Substitutions in an antibody Fv directed at a PTS EIIA type-4 domain

The target was a PTS EIIA type-4 domain-containing protein from a Gemmatimonadaceae bacterium, possibly represented here by a single domain.

Target sequence: MSSSEAEEGIAGIVCGHGTFAEGLISAVDQITGKGSILLGISNREFAGDQLEARLREELKRTGATALFTDLPAGSATIAARRILRDTQGIVLVTGTNLGLLLDFVFHSHEGVADAARQAAERGRACITVSEAL

Starting Fv: VH: QVQLVQSGAEVKKPGASVKVSCKASGYNFATSIMNWVRQATGQGLEWMGGMLPVIGLTGYAQKFQGRVTMTTNTAISTAYMELSSLRSEDTAVYYCVREVYFRVRRGSSSALDPWGQGTLVTVSS VL: QSVLTQPPSASGTPGQRVTISCSGSSSNIGKYAVSWYQQLPGTAPKLLIYSNSNRLSGVPDRFSGSKSGTSASLAIGGLQSEDEADYYCAARDGSKPLKTVFGGGTRLTVL

The predicted pose of the binder on its target:
Amino acid sequence: MSSSEAEEGIAGIVCGHGTFAEGLISAVDQITGKGSILLGISNREFAGDQLEARLREELKRTGATALFTDLPAGSATIAARRILRDTQGIVLVTGTNLGLLLDFVFHSHEGVADAARQAAERGRACITVSEAL
Amino acid sequence: QVQLVQSGAEVKKPGASVKVSCKASGYNFATSIMNWVRQATGQGLEWMGGMLPVIGLTGYAQKFQGRVTMTTNTAISTAYMELSSLRSEDTAVYYCVREVYFRVRRGSSSALDPWGQGTLVTVSS
Amino acid sequence: QSVLTQPPSASGTPGQRVTISCSGSSSNIGKYAVSWYQQLPGTAPKLLIYSNSNRLSGVPDRFSGSKSGTSASLAIGGLQSEDEADYYCAARDGSKPLKTVFGGGTRLTVL
Repeated sequence: MSSSEAEEGIAGIVCGHGTFAEGLISAVDQITGKGSILLGISNREFAGDQLEARLREELKRTGATALFTDLPAGSATIAARRILRDTQGIVLVTGTNLGLLLDFVFHSHEGVADAARQAAERGRACITVSEAL
Repeated sequence: QVQLVQSGAEVKKPGASVKVSCKASGYNFATSIMNWVRQATGQGLEWMGGMLPVIGLTGYAQKFQGRVTMTTNTAISTAYMELSSLRSEDTAVYYCVREVYFRVRRGSSSALDPWGQGTLVTVSS
Repeated sequence: QSVLTQPPSASGTPGQRVTISCSGSSSNIGKYAVSWYQQLPGTAPKLLIYSNSNRLSGVPDRFSGSKSGTSASLAIGGLQSEDEADYYCAARDGSKPLKTVFGGGTRLTVL
């Protein structure tokens, strides 16, 4: 990649089971071209407290301020909540879906807490049930 | 073949509203950003706003905030732009245009293609 | 008052090379790729160049684009009479969601 091209940095880290993070980021990229502002981490490669250490390392390396996890509980979310206890300026979103991330990537230049709240609201609105007749 | 076909020319009086439609075909309407751009006679292109239909995300240029509303009906692949409180300065050709994304390793790359044929809106008393 | 700055006019004779500049800022060209549009009289704009330097299919190779820092350039080599048109640069701008900004346009005359 040419270093002369201006690029957005990583604004958020997505962490979840299996290929959850990779799959969502690939869809964000296909739809908007903005998948590169998200970094994906799968929890399947980490045991115990190793996931928290990796998340802390990547937050520091990237300067990202948003964490997105797949579920409101589980190893990714536990690790993220531990980070929130002693790290300023980080926001956590759990239960992440595609509509949520699509909104976030267009608001990533704003205050991260406001961007996360808006993204969560949009993500919830994207979840609907339609029944035949 | 991607096409954008806009509604016909309109003549309006100051203070009225206008709603221009743009029917899309040949691509996934719901997941592509639609932009609205206007051009007064002899003038340059002016971005008015855009919308990502699948999530209802809109962004409006500050100049039009409060006067413009962009909506879609995804069932018929149609975008709408409504401009209220019309003035003579709003006389222009109004274009809808699809935003396309090109993947780059560390960023986004987009362009506007295709453009609708344009809708002339004339505001006169 | 366009956000991106272009010269209002340019001219050349057939066979010459003409360059049209486009100047922006760190919130647009400095951060996002530039695209270029040709507008023939009485018609909608048409995409020529995307991703700074890539020609859309069907665009002659005498059209080329480049970007450096917060500035971009469109070059037209081997100028032909059919190249007489208005040319616009555009880029995304990070100051608002979904925002696109345009140059003021350059009217190219082939003498």

The site comprised an acidic N-terminal loop (A6 to E8), the largely helical stretch from D29 to K34, and a surface including L102, D103, F106, H107 and R122. Binder residues are prefixed HC (heavy chain) or LC (light chain) and numbered sequentially along each chain; unprefixed residues are the target's. Each variant was made from, and compared with, the incumbent, the best design so far. All structures and outcomes were computed, not measured.

(1) HC R105V and LC R92V replaced arginines in CDR-H3 and CDR-L3 that only grazed M1 and F106, respectively. Predicted affinity was essentially unchanged, and the starting design remained the incumbent. Neither valine made steady contact, and the arginines apparently had little to lose in this pose.

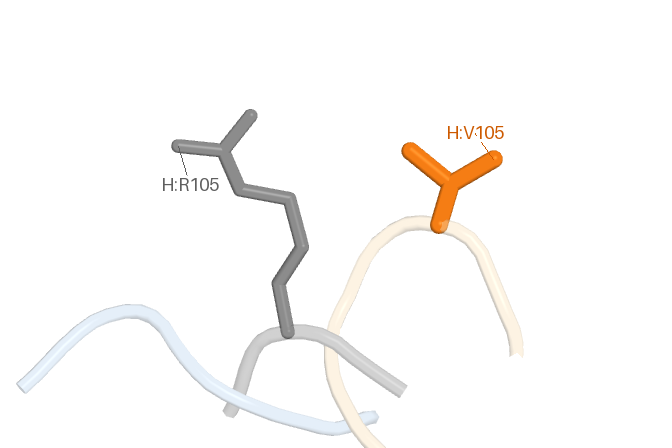
HC R105V, with the old binder overlaid on the new pose (old side chain gray, new orange); target residues, blue in the close-ups, are too distant to appear here. These views use one predicted model apiece and draw its polar contacts as dashes; the text follows the consensus of the predictions, so the two can differ.

(2) LC K31I replaced a CDR-L1 lysine that brushed A6, E7, E8 and H109. Predicted affinity was higher, and the variant became the incumbent. The isoleucine itself only skimmed A6 to E8, but HC L52 now packed on I31 and LC R92 hydrogen-bonded to the T32 backbone. The benefit may therefore have come from better seating of the Fv.

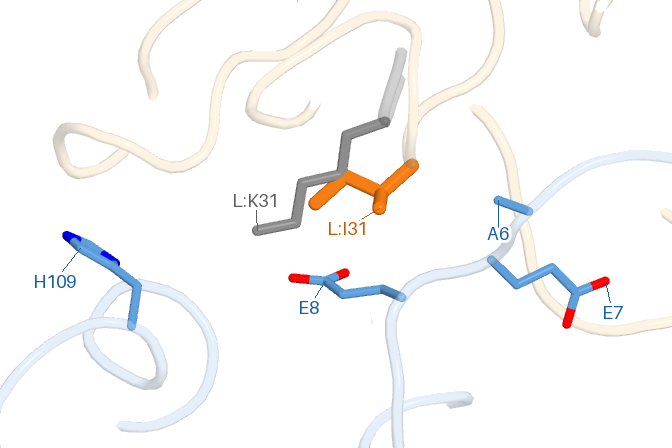
LC K31I beside A6, E7, E8 and H109.

(3) HC L57R altered a CDR-H2 leucine that packed on F106, while LC N52S altered a CDR-L2 residue without steady contact. Predicted affinity was far lower, and no reliable pose emerged. Placing a charge against the aromatic ring was the likelier cause, although the substitutions were not separated.

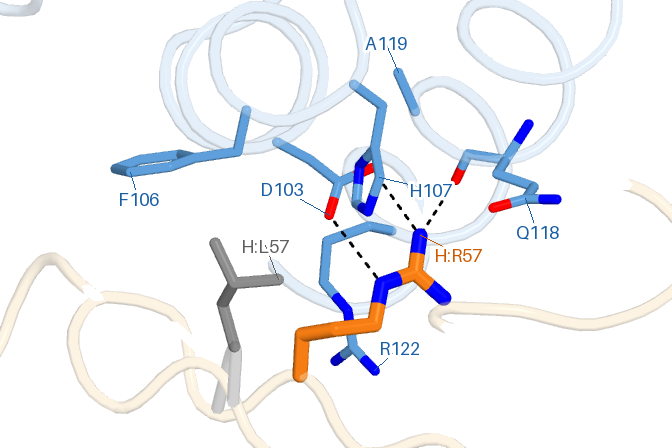
HC L57R near D103, F106, H107 and R122.

(4) LC P97I replaced the CDR-L3 proline resting on H107. This variant had lower predicted affinity. The isoleucine reached both F106 and H107, but the bond from LC R92 to T32 was lost, suggesting that the rigid proline had helped to shape the loop.

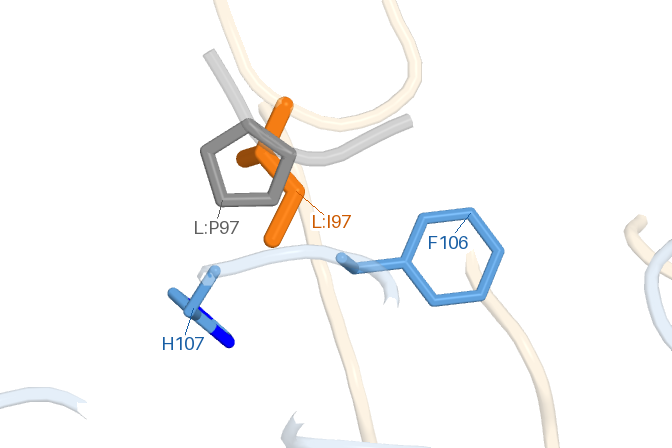
LC P97I with F106 and H107.

(5) HC R105M changed a CDR-H3 arginine that had no steady target contact. Predicted affinity stayed about level, and the incumbent was retained. Methionine made no lasting contact either, consistent with a position outside the interface.

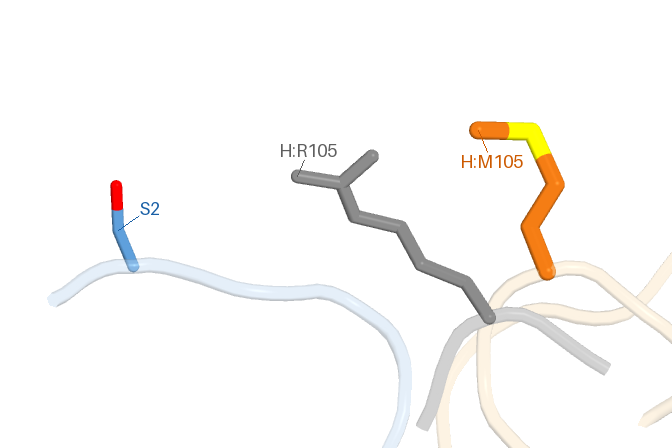
HC R105M near S2.

(6) LC I31F put an aromatic ring in place of the isoleucine that lightly touched A6 to E8. The result was a far lower predicted affinity. Phenylalanine packed on E7 and E8, while LC R92 lost its bond to T32 and its proximity to K34. The larger side chain may have disturbed the seating of the light chain.

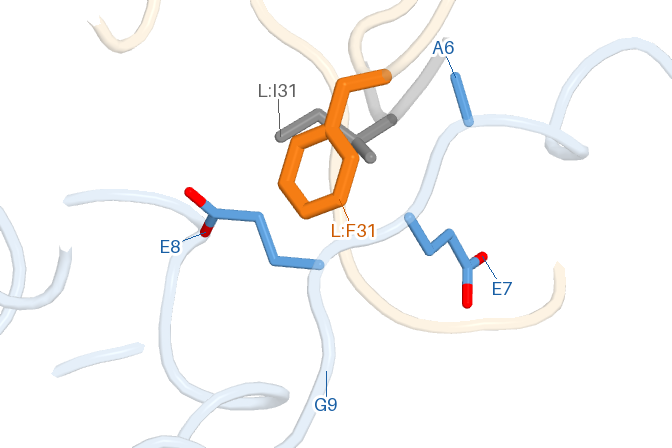
LC I31F beside A6, E7, E8 and G9.

(7) HC Y101H replaced a CDR-H3 tyrosine that packed on G33. Predicted affinity rose, making this the new incumbent. Histidine packed on T32 and G33 and hydrogen-bonded to the backbone of Q30, I31 and T32. Carbonyls at the end of a helix often lack partners, and the compact, polar imidazole probably suited them well enough to offset the loss of the salt bridge between HC R103 and D29.

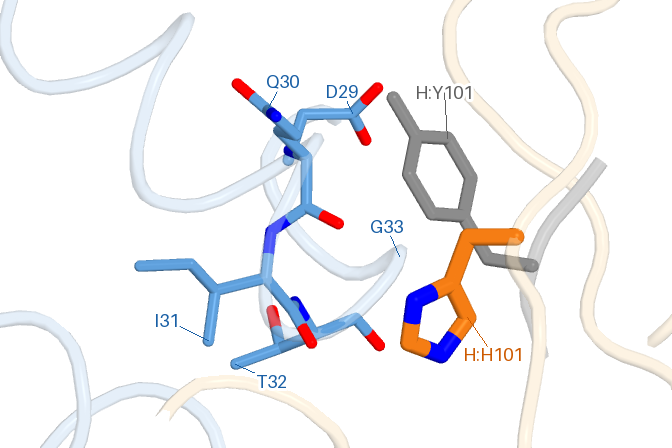
HC Y101H against the stretch from D29 to G33.

(8) HC S110E changed a CDR-H3 serine in marginal contact with T32. Affinity was predicted to be lower. Glutamate gained no new contact, and hydrogen bonds were lost from HC H101 to Q30, LC Y32 to K34 and LC R92 to T32. A larger, charged side chain seemed to unsettle this polar network.

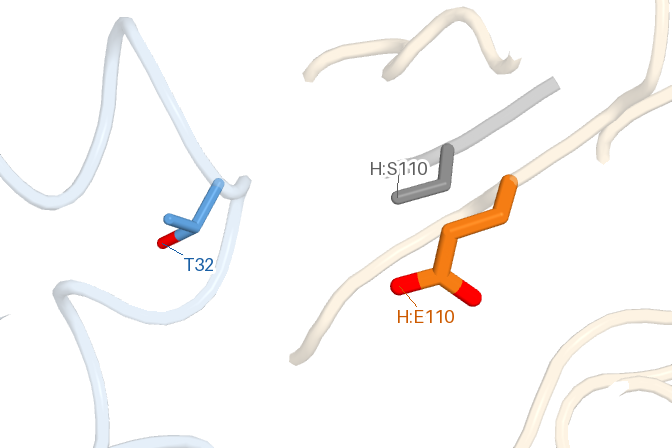
HC S110E near T32.

(9) LC G30A altered a CDR-L1 glycine that grazed A6, and LC L98Y a CDR-L3 leucine that packed on F106. Predicted affinity fell sharply, and the complex could not be modelled with confidence. Tyrosine may have crowded F106, or alanine may have restricted the loop backbone; the pair left this unresolved.

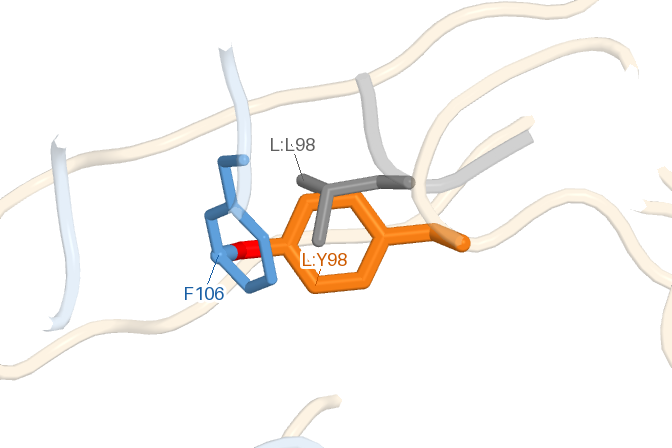
LC L98Y beside F106.

(10) HC T31Y enlarged a CDR-H1 threonine packed on I31, and HC S108H a CDR-H3 serine hydrogen-bonded to D29. Together they gave lower predicted affinity. Both new residues kept those contacts, with histidine also packing on D29 and G33, but the pose shifted. HC R103 regained D29, and CDR-H1 and CDR-H2 gained contacts with F106 and R122, whereas the bonds from HC H101 to Q30 and LC R92 to T32 disappeared. Bulk at either position could have forced the move.

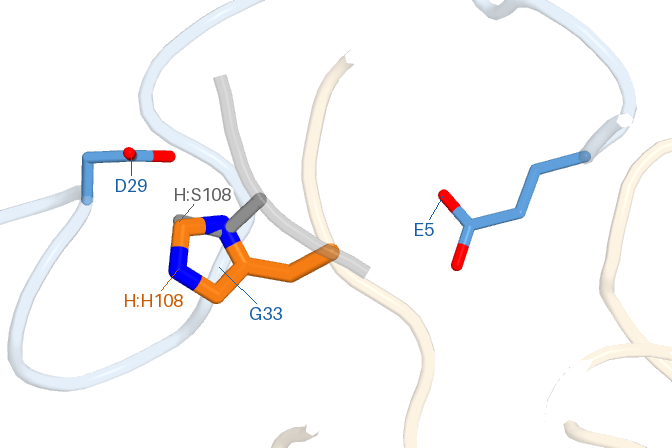
HC S108H with E5, D29 and G33.

(11) LC P97Q exchanged the proline on H107 for a flexible, polar residue. Predicted affinity was far lower. Glutamine packed on F106 and H107 and hydrogen-bonded to the latter, yet bonds from HC S108 to D29, LC Y32 to K34 and LC R92 to T32 were lost. As with isoleucine, local gains apparently could not replace the conformation that proline supported.

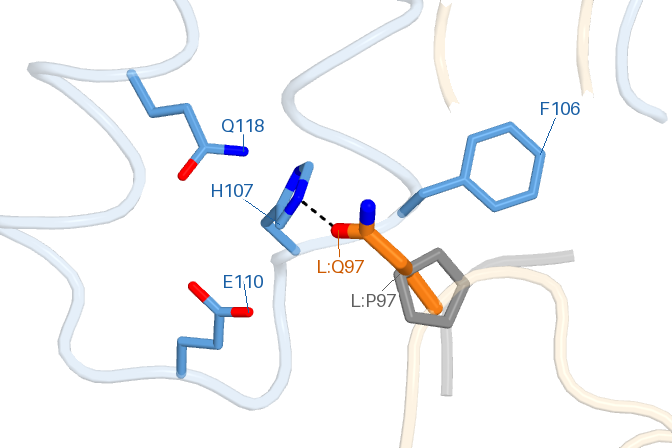
LC P97Q near F106, H107, E110 and Q118.

(12) LC R92L removed the arginine that bonded to the T32 backbone and packed on K34, close to its like charge. Predicted affinity dropped. Leucine made no steady contact, which suggested that the arginine's reach and hydrogen bond outweighed any repulsion.

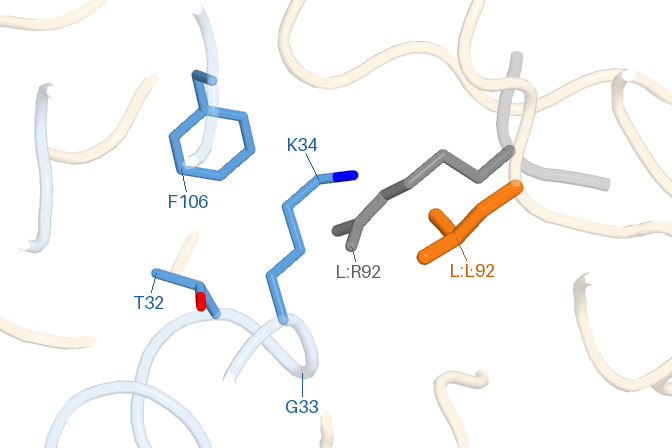
LC R92L with T32, G33, K34 and F106.

(13) LC R92V, now made alone, replaced the same arginine contacting T32 and K34. Predicted affinity was again lower. Valine had no steady contact, and HC H101 lost its bond to Q30. The substitution had been tolerated in variant 1, probably because the arginine had not yet engaged T32.

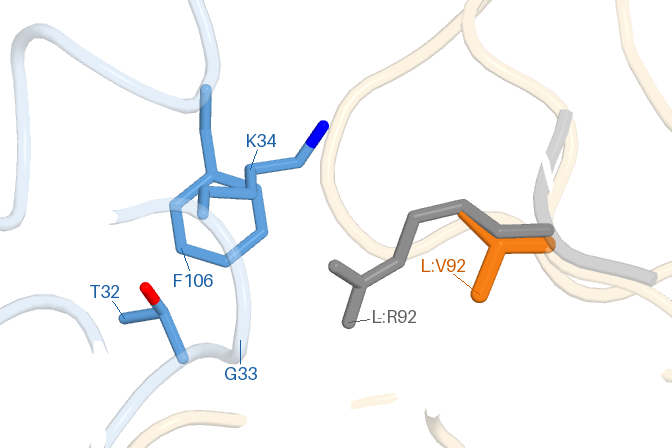
LC R92V with T32, G33, K34 and F106.

(14) HC G107R replaced a CDR-H3 glycine that grazed D29, and LC T100H a CDR-L3 threonine with no steady contact. With higher predicted affinity, this variant became the incumbent. The arginine packed on E7 and formed a salt bridge with it, while the histidine stayed off the target. HC R103 recovered its bridge to D29 and LC I31 packed on A6, although HC H101 released Q30. Charge pairing with the acidic loop was a plausible explanation, but neither substitution was tested alone.

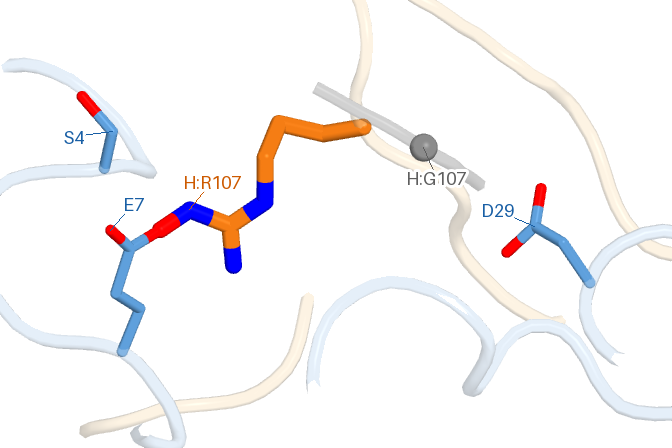
HC G107R near S4, E7 and D29.

(15) HC L52F enlarged the CDR-H2 leucine lying on I31 and L102. The substitution lowered predicted affinity. Phenylalanine additionally reached T32 and F106, while HC I33 gained contact with F106 and HC L57 with H107. These contacts did not explain the decline, though the ring may have fitted less comfortably.

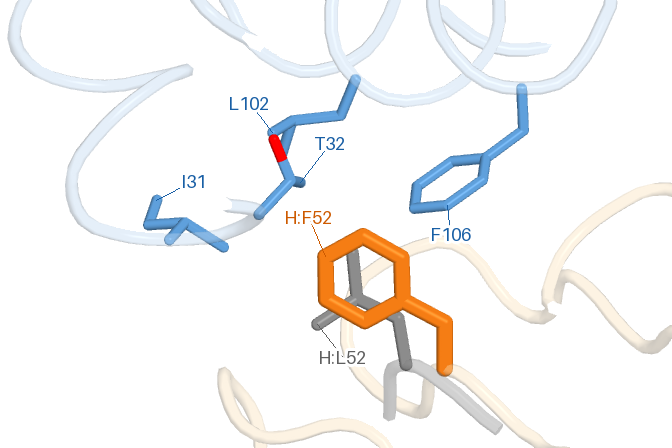
HC L52F among I31, T32, L102 and F106.

(16) HC G56A changed the CDR-H2 glycine whose backbone bonded to R122, and HC S108T the serine that bonded to D29 and packed on G33. Predicted affinity hardly moved, so neither was adopted. Both bonds survived, threonine added packing on D29, HC H101 regained Q30 and HC R107 touched E5. There appeared to be room for an extra methyl group at each position.

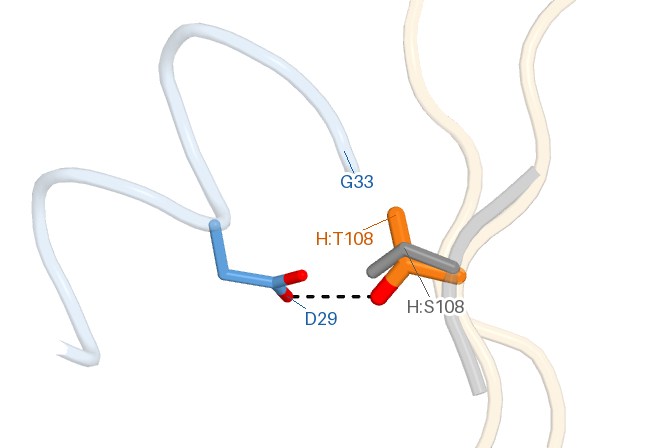
HC S108T, from the paired variant, with D29 and G33.

(17) HC S108T was then made alone, at the serine contacting D29 and G33. Predicted affinity was comparable to that of the incumbent, which was kept. Threonine preserved the hydrogen bond and packed on both residues, HC H101 again bonded to Q30, and HC R107 formed a salt bridge with E5. Either small hydroxyl residue seemed sufficient.

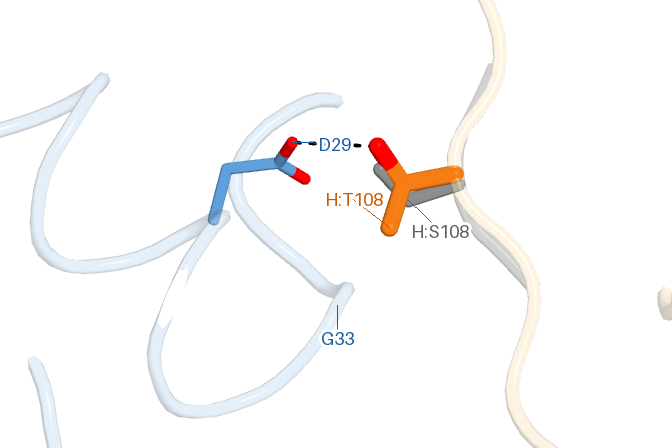
HC S108T alone, with D29 and G33.

The best design overall was variant 14, carrying LC K31I, HC Y101H, HC G107R and LC T100H. Its interface was modelled with confidence, and its predicted affinity was far higher than at the start.

Final Fv: VH: QVQLVQSGAEVKKPGASVKVSCKASGYNFATSIMNWVRQATGQGLEWMGGMLPVIGLTGYAQKFQGRVTMTTNTAISTAYMELSSLRSEDTAVYYCVREVHFRVRRRSSSALDPWGQGTLVTVSS VL: QSVLTQPPSASGTPGQRVTISCSGSSSNIGIYAVSWYQQLPGTAPKLLIYSNSNRLSGVPDRFSGSKSGTSASLAIGGLQSEDEADYYCAARDGSKPLKHVFGGGTRLTVL

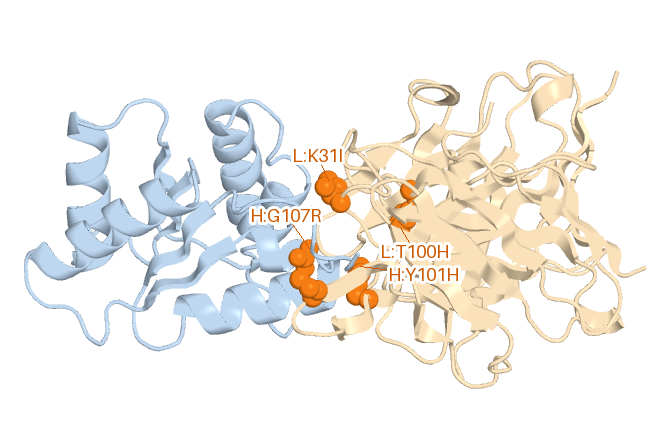
The final complex, with the target pale blue, the binder pale orange and the substituted side chains as orange spheres.

Around D29 to K34, the predictions favored well-placed hydrogen-bonding groups: histidine at HC 101 and arginine at LC 92 for the target backbone, and serine or threonine at HC 108 for D29. Acidic residues were paired with arginines, HC R103 with D29 and HC R107 with E7, the latter introduced only alongside LC T100H. Beside the N-terminal loop, isoleucine was preferred at LC 31, next to LC Y32, which bonded to E8 and K34. The hydrophobic surface of I31, L102 and F106 was covered by aliphatic residues at HC 52, 55 and 57 and LC 98, with the CDR-H2 backbone bonding to R122 and proline at LC 97 resting on H107.

The predictions disfavored phenylalanine at LC 31 or HC 52, glutamate at HC 110, and the replacements tried for LC R92 and LC P97. Paired variants also cautioned, less conclusively, against charge or bulk facing F106. Added contacts were no guarantee of higher predicted affinity, especially when they came at the cost of the hydrogen bonds around T32.